Engineer: The target is a PilZ domain-containing protein from Acidobacteriota.

Target sequence: MSERKIRAYVDIPTHLGPDVTMNQTITNISLSGCLVITGTQLNVGSTLSLSIPVSGGKLLRLKGRVVREHRQDGYGIGFEEMPDKDRRELALLIAETDERELT

Starting nanobody, numbered sequentially: QVQLVESGGGLVQPGGSLRLSCVASGFTLRFYIVNWFRQAPGKEREFVAGVSSRYDIDYYADSVKGRFTVSRDDAKNTVYLQMNSLKPEDTGVYYCKRSSDDGSEELWGQGTQVTVSS

Modelled complex:
């Protein structure tokens, strides 16, 4: 079974201090969400931002919300609304993963 | 039973056009992402174009932008790939693939051959 694995920077806004930024593996990425693997405790219902490297040294920036815990150090993320341009870029990223599954 | 069947491939001269169809049986296609891929002999399969009805988007590989268009006919449970201004490098077997938003429920068609040659 294939998994869509990518590296991303995960930014968690804090209430009282600077955002926490983590360089984490993102798995099971889809148009609606992903799984973040991290040793950092995340709270269900909290928001975060993902910055995903794409072609040309650019970053695709997505906003998400922690919707559930998965095991001790995995968290399901639901993506919030995004502009059509960003949704298309995400769709292209996912489709590039599907290319590799067949070779 | 559940399947996707591509059709509409053939032999065409450079600059010509073809329209491929991806017909679904046993499920309602509009609830899925549909992506088109192609594979030339000896090469890796590559993404061509796709559509998501949920987010009302269509998207294209750079190599086909402006030449190819994806469309849907929900009444016929079919997704189309309109291919214009065809080039020899467009030659290959074209596949449609469905998936759900989370990347599950993947299903591939059997493929249809497109040959662009003088």
């Amino acid at each position: 079974m294939s998994e869509r694995k990518i590296r991303a920077y995960v930014d968690i806004p804090t209430h009282l201090g600077p955002d926490v930024t983590m360089n984490q593996t993102i798995t099971n990425i889809s148009l609606s969400g992903c799984l973040v693997i991290t040793g950092t405790q995340l709270n269900v219902g909290s928001t975060l931002s993902l910055s995903i490297p794409v072609s040309g040294g650019k970053l695709l920036r997505l906003k998400g919300r922690v919707v559930r815990e998965h095991r001790q150090d995995g968290y399901g993320i639901g993506f919030e609304e995004m502009p059509d341009k960003d949704r298309r870029e995400l769709a292209l990223l996912i489709a590039e993963t599907d290319e590799r599954e067949l070779t | 039973q559940v399947q996707l069947v591509e059709s509409g491939g053939g032999l065409v001269q450079p600059g010509g056009s073809l329209r491929l169809s991806c017909v679904a049986s046993g499920f309602t296609l509009r609830f899925y992402i549909v992506n088109w891929f192609r594979q030339a002999p000896g090469k890796e399969r590559e993404f061509v174009a796709g559509v998501s009805s949920r987010y009302d988007i269509d998207y294209y590989a750079d190599s086909v932008k402006g030449r190819f268009t994806v469309s849907r006919d929900d009444a016929k449970n079919t997704v189309y790939l309109q291919m214009n201004s065809l080039k020899p490098e467009d030659t290959g077997v074209y596949y449609c693939k469905r998936s759900s938003d989370d990347g599950s429920e993947e299903l591939w068609g059997q493929g249809t051959q497109v040959t662009v040659s003088s």

Analyst: All structures and binding effects here are computed rather than measured.

Engineer: The first trial changes the binder's Tyr55 to Trp and Tyr59 to Phe. What do these CDR2 tyrosines touch?

Analyst: Tyr55 rests against the target's Leu31 and Arg87, and Tyr59 against its helical residues Arg88, Ala91 and Leu92. The pair is predicted to impair binding severely, so it is dropped. No reliable pose emerges, and the effects of a larger ring and a lost hydroxyl cannot be separated.

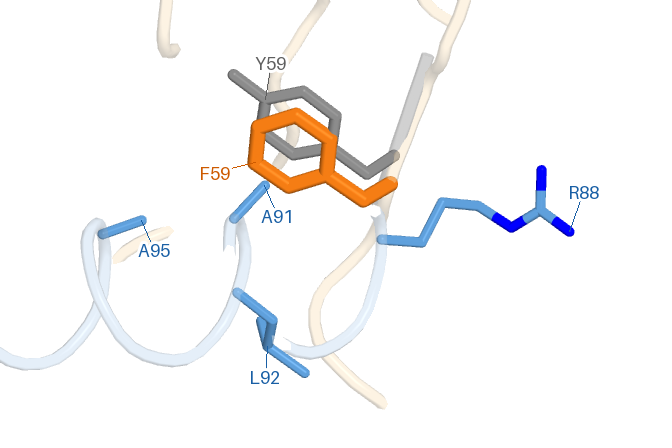
Binder Tyr59 to Phe beside target Arg88, Ala91, Leu92 and Ala95, with the old side chain gray, the new one orange and the target blue. Here and below, any dashes link polar atoms that lie close in one sampled model; the description keeps to bonds found in a majority of the models.

Engineer: What about Glu106 to Ser in CDR3?

Analyst: Glu106 sits near two like charges, the target's Asp98 and Glu101. The variant is predicted to bind more tightly and becomes the best design so far. Serine only grazes target Glu101, and the binder's Asp101 gains a backbone hydrogen bond to target Arg4. Removing a negative charge beside an acidic patch probably relieves repulsion.

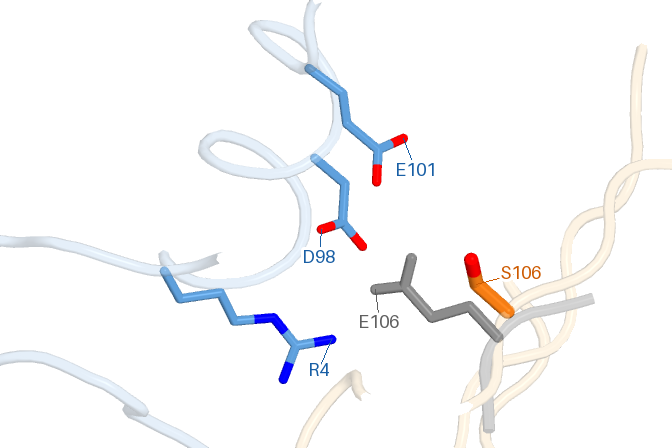
Binder Glu106 to Ser, with target Arg4, Asp98 and Glu101.

Engineer: And Arg54 to Gly in CDR2?

Analyst: Arg54 just brushes the target's Ser32. The substitution is predicted to diminish binding and is discarded. Glycine makes no lasting contact. The binder's Tyr55 loses target Leu31, and its Asp101 trades the backbone bond to Arg4 for one to Ser30. Glycine's flexibility may unsettle the loop that positions Tyr55.

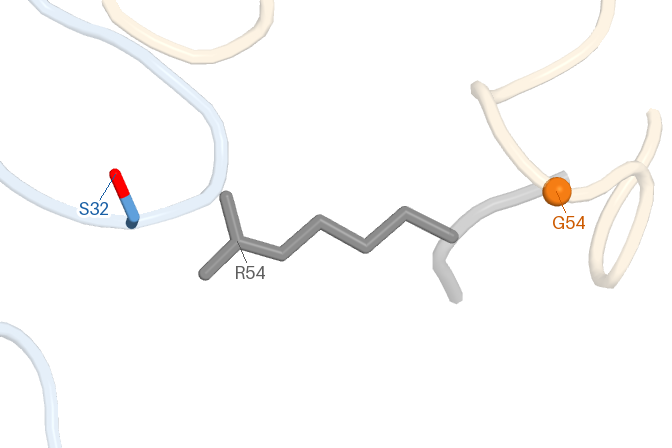
Binder Arg54 to Gly, with target Ser32.

Engineer: Suppose the substitutions are Arg54 to Gln and Asp58 to Asn.

Analyst: Besides Arg54's light touch on target Ser32, this involves Asp58, whose backbone hydrogen-bonds to target Arg88. Predicted binding is about the same, so neither is kept. Gln54 has no steady partner and Asn58 only skims Arg88, suggesting that neither original contact is essential.

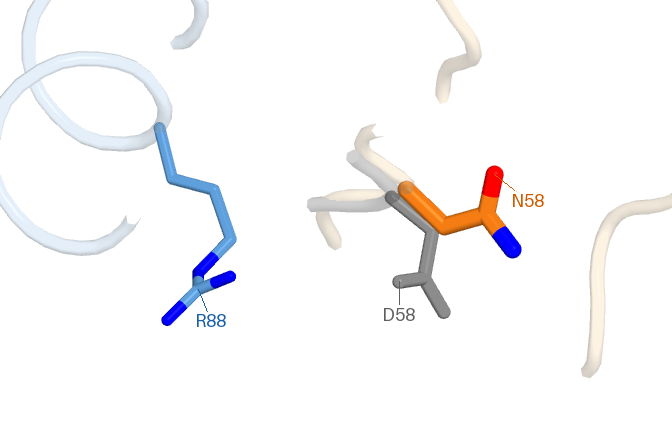
Binder Asp58 to Asn, with target Arg88.

Engineer: How does a trial of Asn35 to Phe, Arg54 to Leu and Tyr59 to Leu fare?

Analyst: Asn35, in CDR1, lightly touches the target's Ala95 and Asp98. Arg54 grazes Ser32, and Tyr59 covers Arg88, Ala91 and Leu92. This variant is predicted to bind more weakly and is set aside. Phe35 packs against Ile94 and Ala95, but Leu54 finds no stable contact and Leu59 misses Leu92. The binder's Ile57 also loses Arg88, and its Asp101 loses the Arg4 bond. Thinner coverage of the helix may be responsible, though no substitution can be singled out.

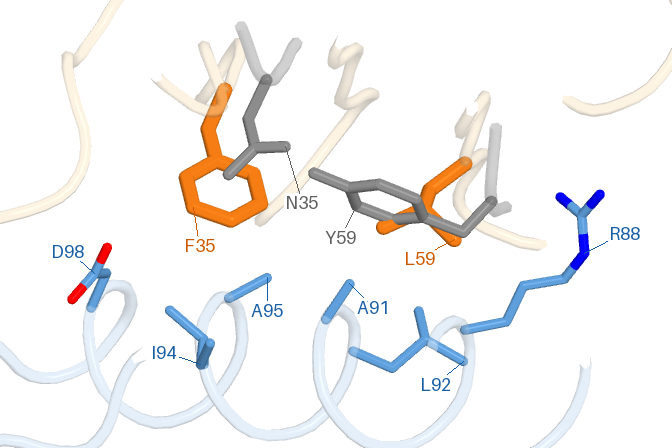
Binder Tyr59 to Leu and Asn35 to Phe, with target Arg88, Ala91, Leu92, Ile94, Ala95 and Asp98.

Engineer: Take Phe31 to Tyr and Ile33 to Val in CDR1, with Asp101 to Glu in CDR3.

Analyst: The binder's Phe31 has no steady contact, and Ile33 leans on target Leu31. Asp101 also packs against Leu31 and hydrogen-bonds to its backbone, to Ser32 and, through its own backbone, to Arg4. Binding is predicted to stay about level, and the trio is not adopted. Tyr31 remains unengaged, Val33 hardly reaches Leu31, and the new glutamate keeps only a Ser32 hydrogen bond. The thinner contacts do not explain the level result.

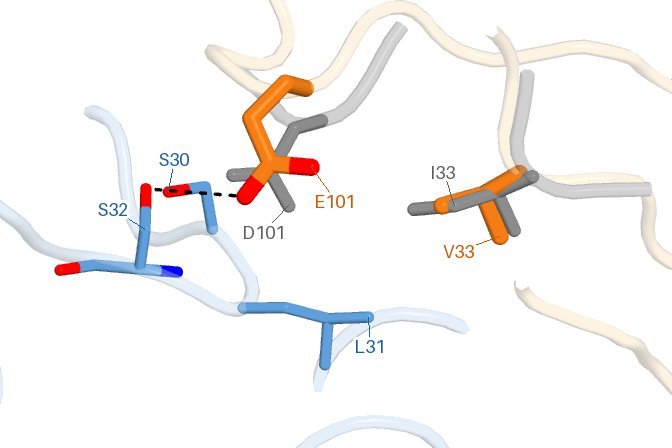
Binder Asp101 to Glu and Ile33 to Val, with target Ser30, Leu31 and Ser32.

Engineer: What does Asp101 to Glu do alone?

Analyst: The aspartate starts with those same links to target Arg4, Leu31 and Ser32. Predicted binding is essentially unchanged, so it stays. The longer glutamate only brushes Arg4, Ser30 and Leu31, which suggests that the aspartate's particular hydrogen bonds contribute little overall.

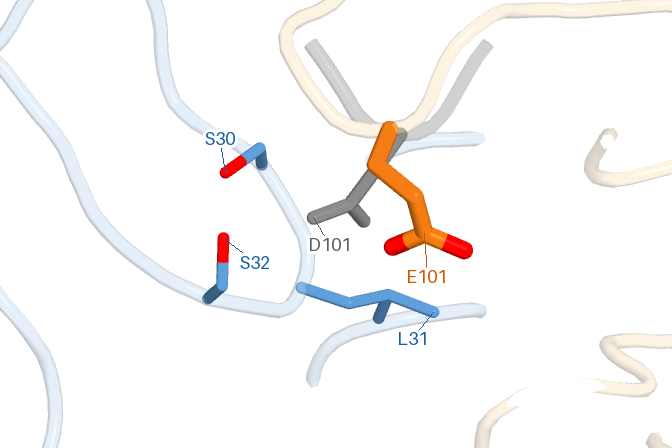
Binder Asp101 to Glu, with target Ser30, Leu31 and Ser32.

Engineer: What happens with Asp58 to Arg?

Analyst: Asp58 makes the backbone hydrogen bond to target Arg88. The substitution is predicted to impair binding sharply and is rejected. No dependable pose is found. Since neutral asparagine is tolerated here, the likely trouble is a bulky positive side chain facing the target's own arginine.

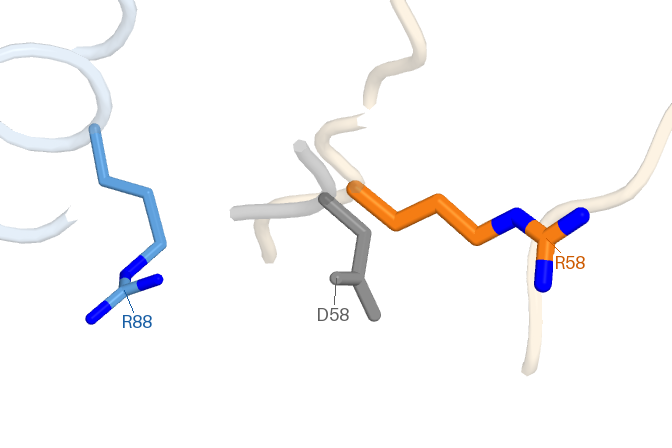
Binder Asp58 to Arg, with target Arg88.

Engineer: And Arg54 to Gln by itself?

Analyst: Arg54 offers only its glancing contact with target Ser32. Binding is predicted to hold steady, and the substitution is not retained. Glutamine has no persistent contact, just like glycine, so glycine's penalty more plausibly comes from loop flexibility than from losing the charge or the contact.

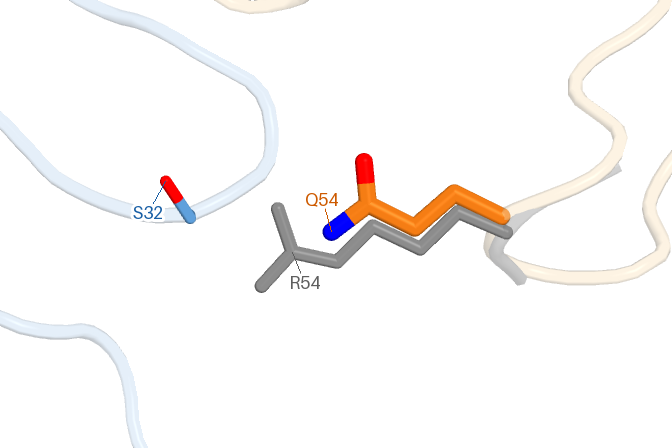
Binder Arg54 to Gln, with target Ser32.

Engineer: Consider just Ile33 to Val and Asp101 to Glu.

Analyst: Both original residues pack against target Leu31, and Asp101 adds its hydrogen bonds to Arg4, Leu31 and Ser32. The pair makes little difference to predicted binding and is left out. Val33 still packs on Leu31, while the glutamate's backbone bonds to Ser30 and Ser32. This target loop seems to accept several arrangements equally well.

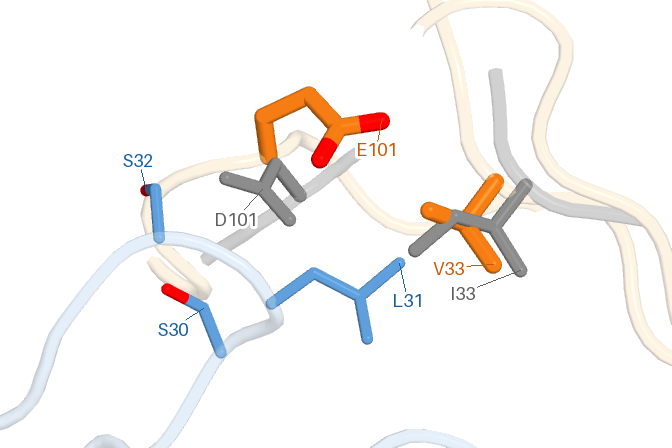
Binder Asp101 to Glu and Ile33 to Val, with target Ser30, Leu31 and Ser32.

Engineer: How about Ile57 to Leu in CDR2?

Analyst: Ile57 lies against the target's Arg87 and Arg88. The variant is predicted to bind about as well, so isoleucine remains. Leucine touches both arginines too. Their side chains have long hydrocarbon stems, which probably suit either hydrophobic shape.

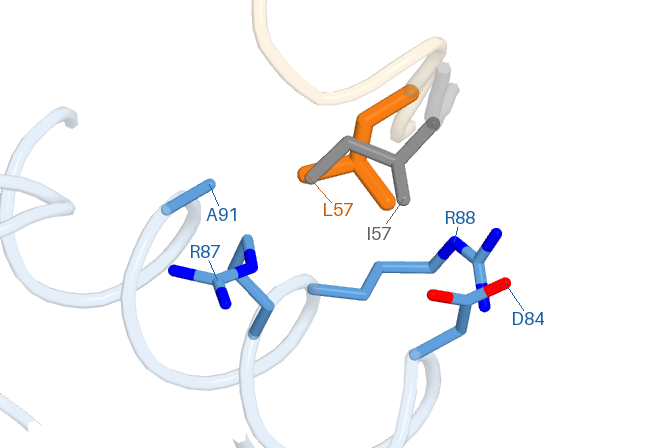
Binder Ile57 to Leu, with target Asp84, Arg87, Arg88 and Ala91.

Engineer: What does Tyr59 to Val do?

Analyst: Tyr59 spans the target's Arg88, Ala91 and Leu92. Valine is predicted to diminish binding and is not kept. It reaches the same residues, and the binder's Ser99 gains a hydrogen bond to Asp98 while its Trp108 picks up Thr103, although Asp101 loses the Arg4 bond. The contacts alone do not settle the cause, but a small side chain probably buries less of the helix than tyrosine.

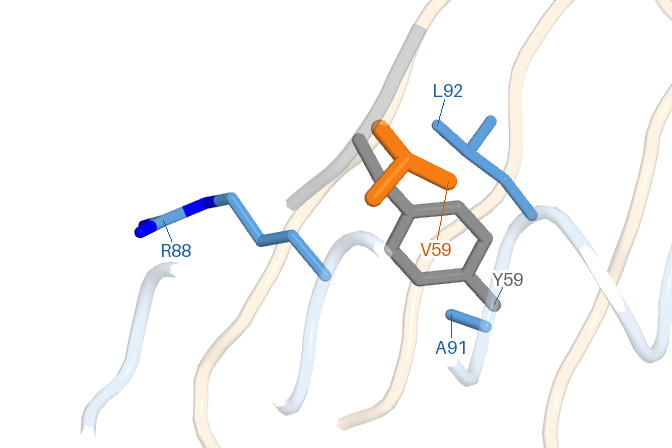
Binder Tyr59 to Val, with target Arg88, Ala91 and Leu92.

Engineer: Suppose Ser52 to Leu, in CDR2, accompanies Asp101 to Glu.

Analyst: Ser52 scarcely reaches target Leu31, while Asp101 engages Arg4, Leu31 and Ser32. Together the substitutions are predicted to boost binding, giving a new best design so far. Leu52 packs against Leu31, Arg87 and Ala91. The glutamate packs on Leu31 and bonds through its backbone to Ser30, Leu31 and Ser32. Meanwhile, the binder's Phe47 loses Glu99 and its Tyr55 loses Leu31. Because Asp101 to Glu is neutral alone, leucine probably supplies the gain by filling a hydrophobic gap between the target's loop and helix.

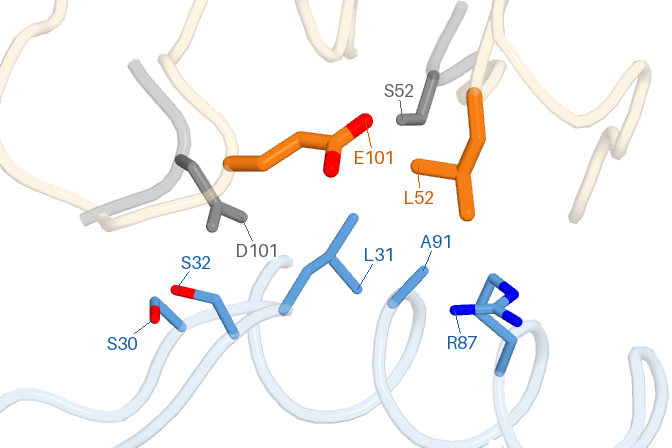
Binder Asp101 to Glu and Ser52 to Leu, with target Ser30, Leu31, Ser32, Arg87 and Ala91.

Engineer: On that design, what about Asp58 to Ser?

Analyst: Asp58 still holds target Arg88 through its backbone. No real change in binding is predicted, and aspartate stays. Serine preserves the hydrogen bond, as a backbone interaction allows, so a negative charge appears unnecessary here.

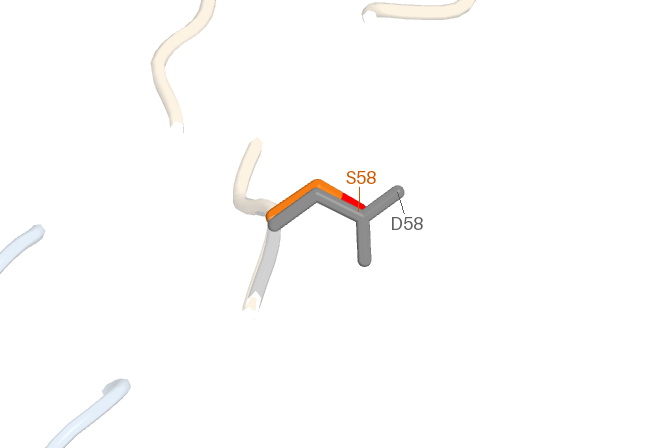
Binder Asp58 to Ser, with no target residue close enough to be drawn.

Engineer: What comes of Val34 to Thr in CDR1, Tyr55 to Trp in CDR2 and Gly103 to Arg in CDR3?

Analyst: Val34 has no steady contact, Tyr55 rests on target Arg87, and Gly103 grazes target Ser30. The combination is predicted to improve binding, and all three enter the best design so far. Thr34 remains unengaged and Trp55 keeps Arg87. Arg103 forms a salt bridge with Asp98, hydrogen-bonds to the backbone of Ile29, and packs against Ser30 and Thr97. In the binder's framework, Arg45 bonds to the backbone of Asp98, Trp108 packs on that residue, and Phe47 regains Glu99. A positive side chain reaching the acidic patch is a plausible reason, but no variant isolates it. Trp55 is evidently tolerated in this setting, which casts some suspicion on Phe59 in the first trial.

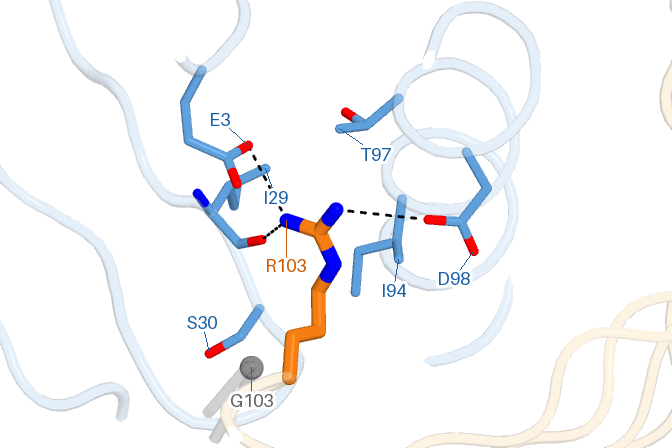
Binder Gly103 to Arg, with target Glu3, Ile29, Ser30, Ile94, Thr97 and Asp98.

Engineer: And the binder's Ile57 to Lys, Asp58 to Asn and Glu101 to Leu?

Analyst: Ile57 packs against the target's Asp84, Arg87 and Arg88, and Asp58 bonds to Arg88. The binder's Glu101 rests on Leu31 and shares a backbone hydrogen bond with it. This variant is predicted to bind far more weakly and is discarded. It has no trustworthy pose to inspect. Lysine beside two target arginines could be repelled, especially with Asp58's charge gone, but Leu101 may also contribute.

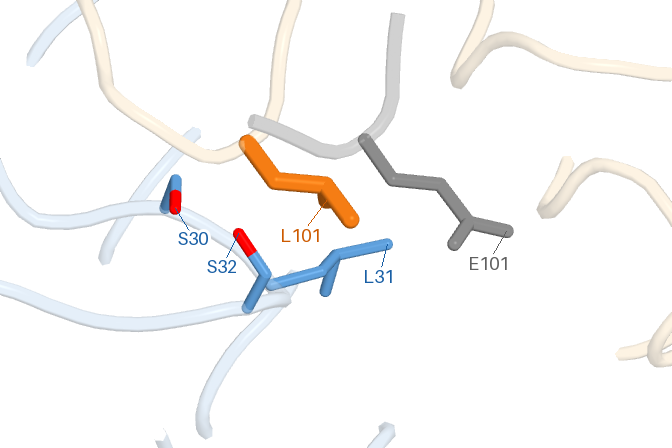
Binder Glu101 to Leu, with the variant laid onto the earlier design's pose beside target Ser30, Leu31 and Ser32.

Engineer: Which design is best overall?

Analyst: The one carrying Val34 to Thr, Ser52 to Leu, Tyr55 to Trp, Asp101 to Glu, Gly103 to Arg and Glu106 to Ser. It is predicted to bind far more tightly than the start, with moderate confidence in the modelled interface.

Its sequence is: QVQLVESGGGLVQPGGSLRLSCVASGFTLRFYITNWFRQAPGKEREFVAGVLSRWDIDYYADSVKGRFTVSRDDAKNTVYLQMNSLKPEDTGVYYCKRSSEDRSESLWGQGTQVTVSS

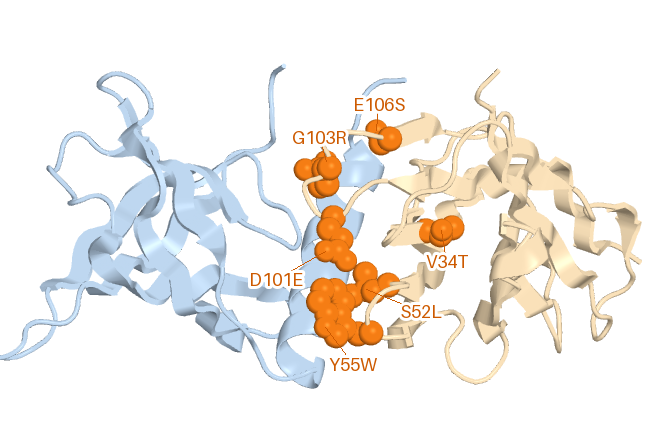
The whole final complex, with the target pale blue, the binder pale orange and side chains that differ from the start as orange spheres.

Engineer: So what does this target want from a binder?

Analyst: The predictions favor hydrophobic cover over its Leu31 and the helix from Arg87 to Ala95. On the binder, that means leucine at 52, isoleucine or valine at 33, an aromatic ring at 55, isoleucine or leucine at 57, tyrosine at 59 and the framework's Phe47. Binder position 101 accepts either acidic residue against the target's Leu31 loop.

Around the target's acidic Asp98, Glu99 and Glu101, they favor positive or neutral partners. The binder's Lys97 and Arg103 form salt bridges, Arg45, Asn35 and Trp108 provide hydrogen bonds, Phe37 adds packing, and serine at 106 avoids a like charge.

They disfavor glutamate at binder position 106, glycine at 54 and a small side chain such as valine at 59. They also argue against positive charge facing the target's Arg87 and Arg88, clearly at binder position 58 and possibly at 57.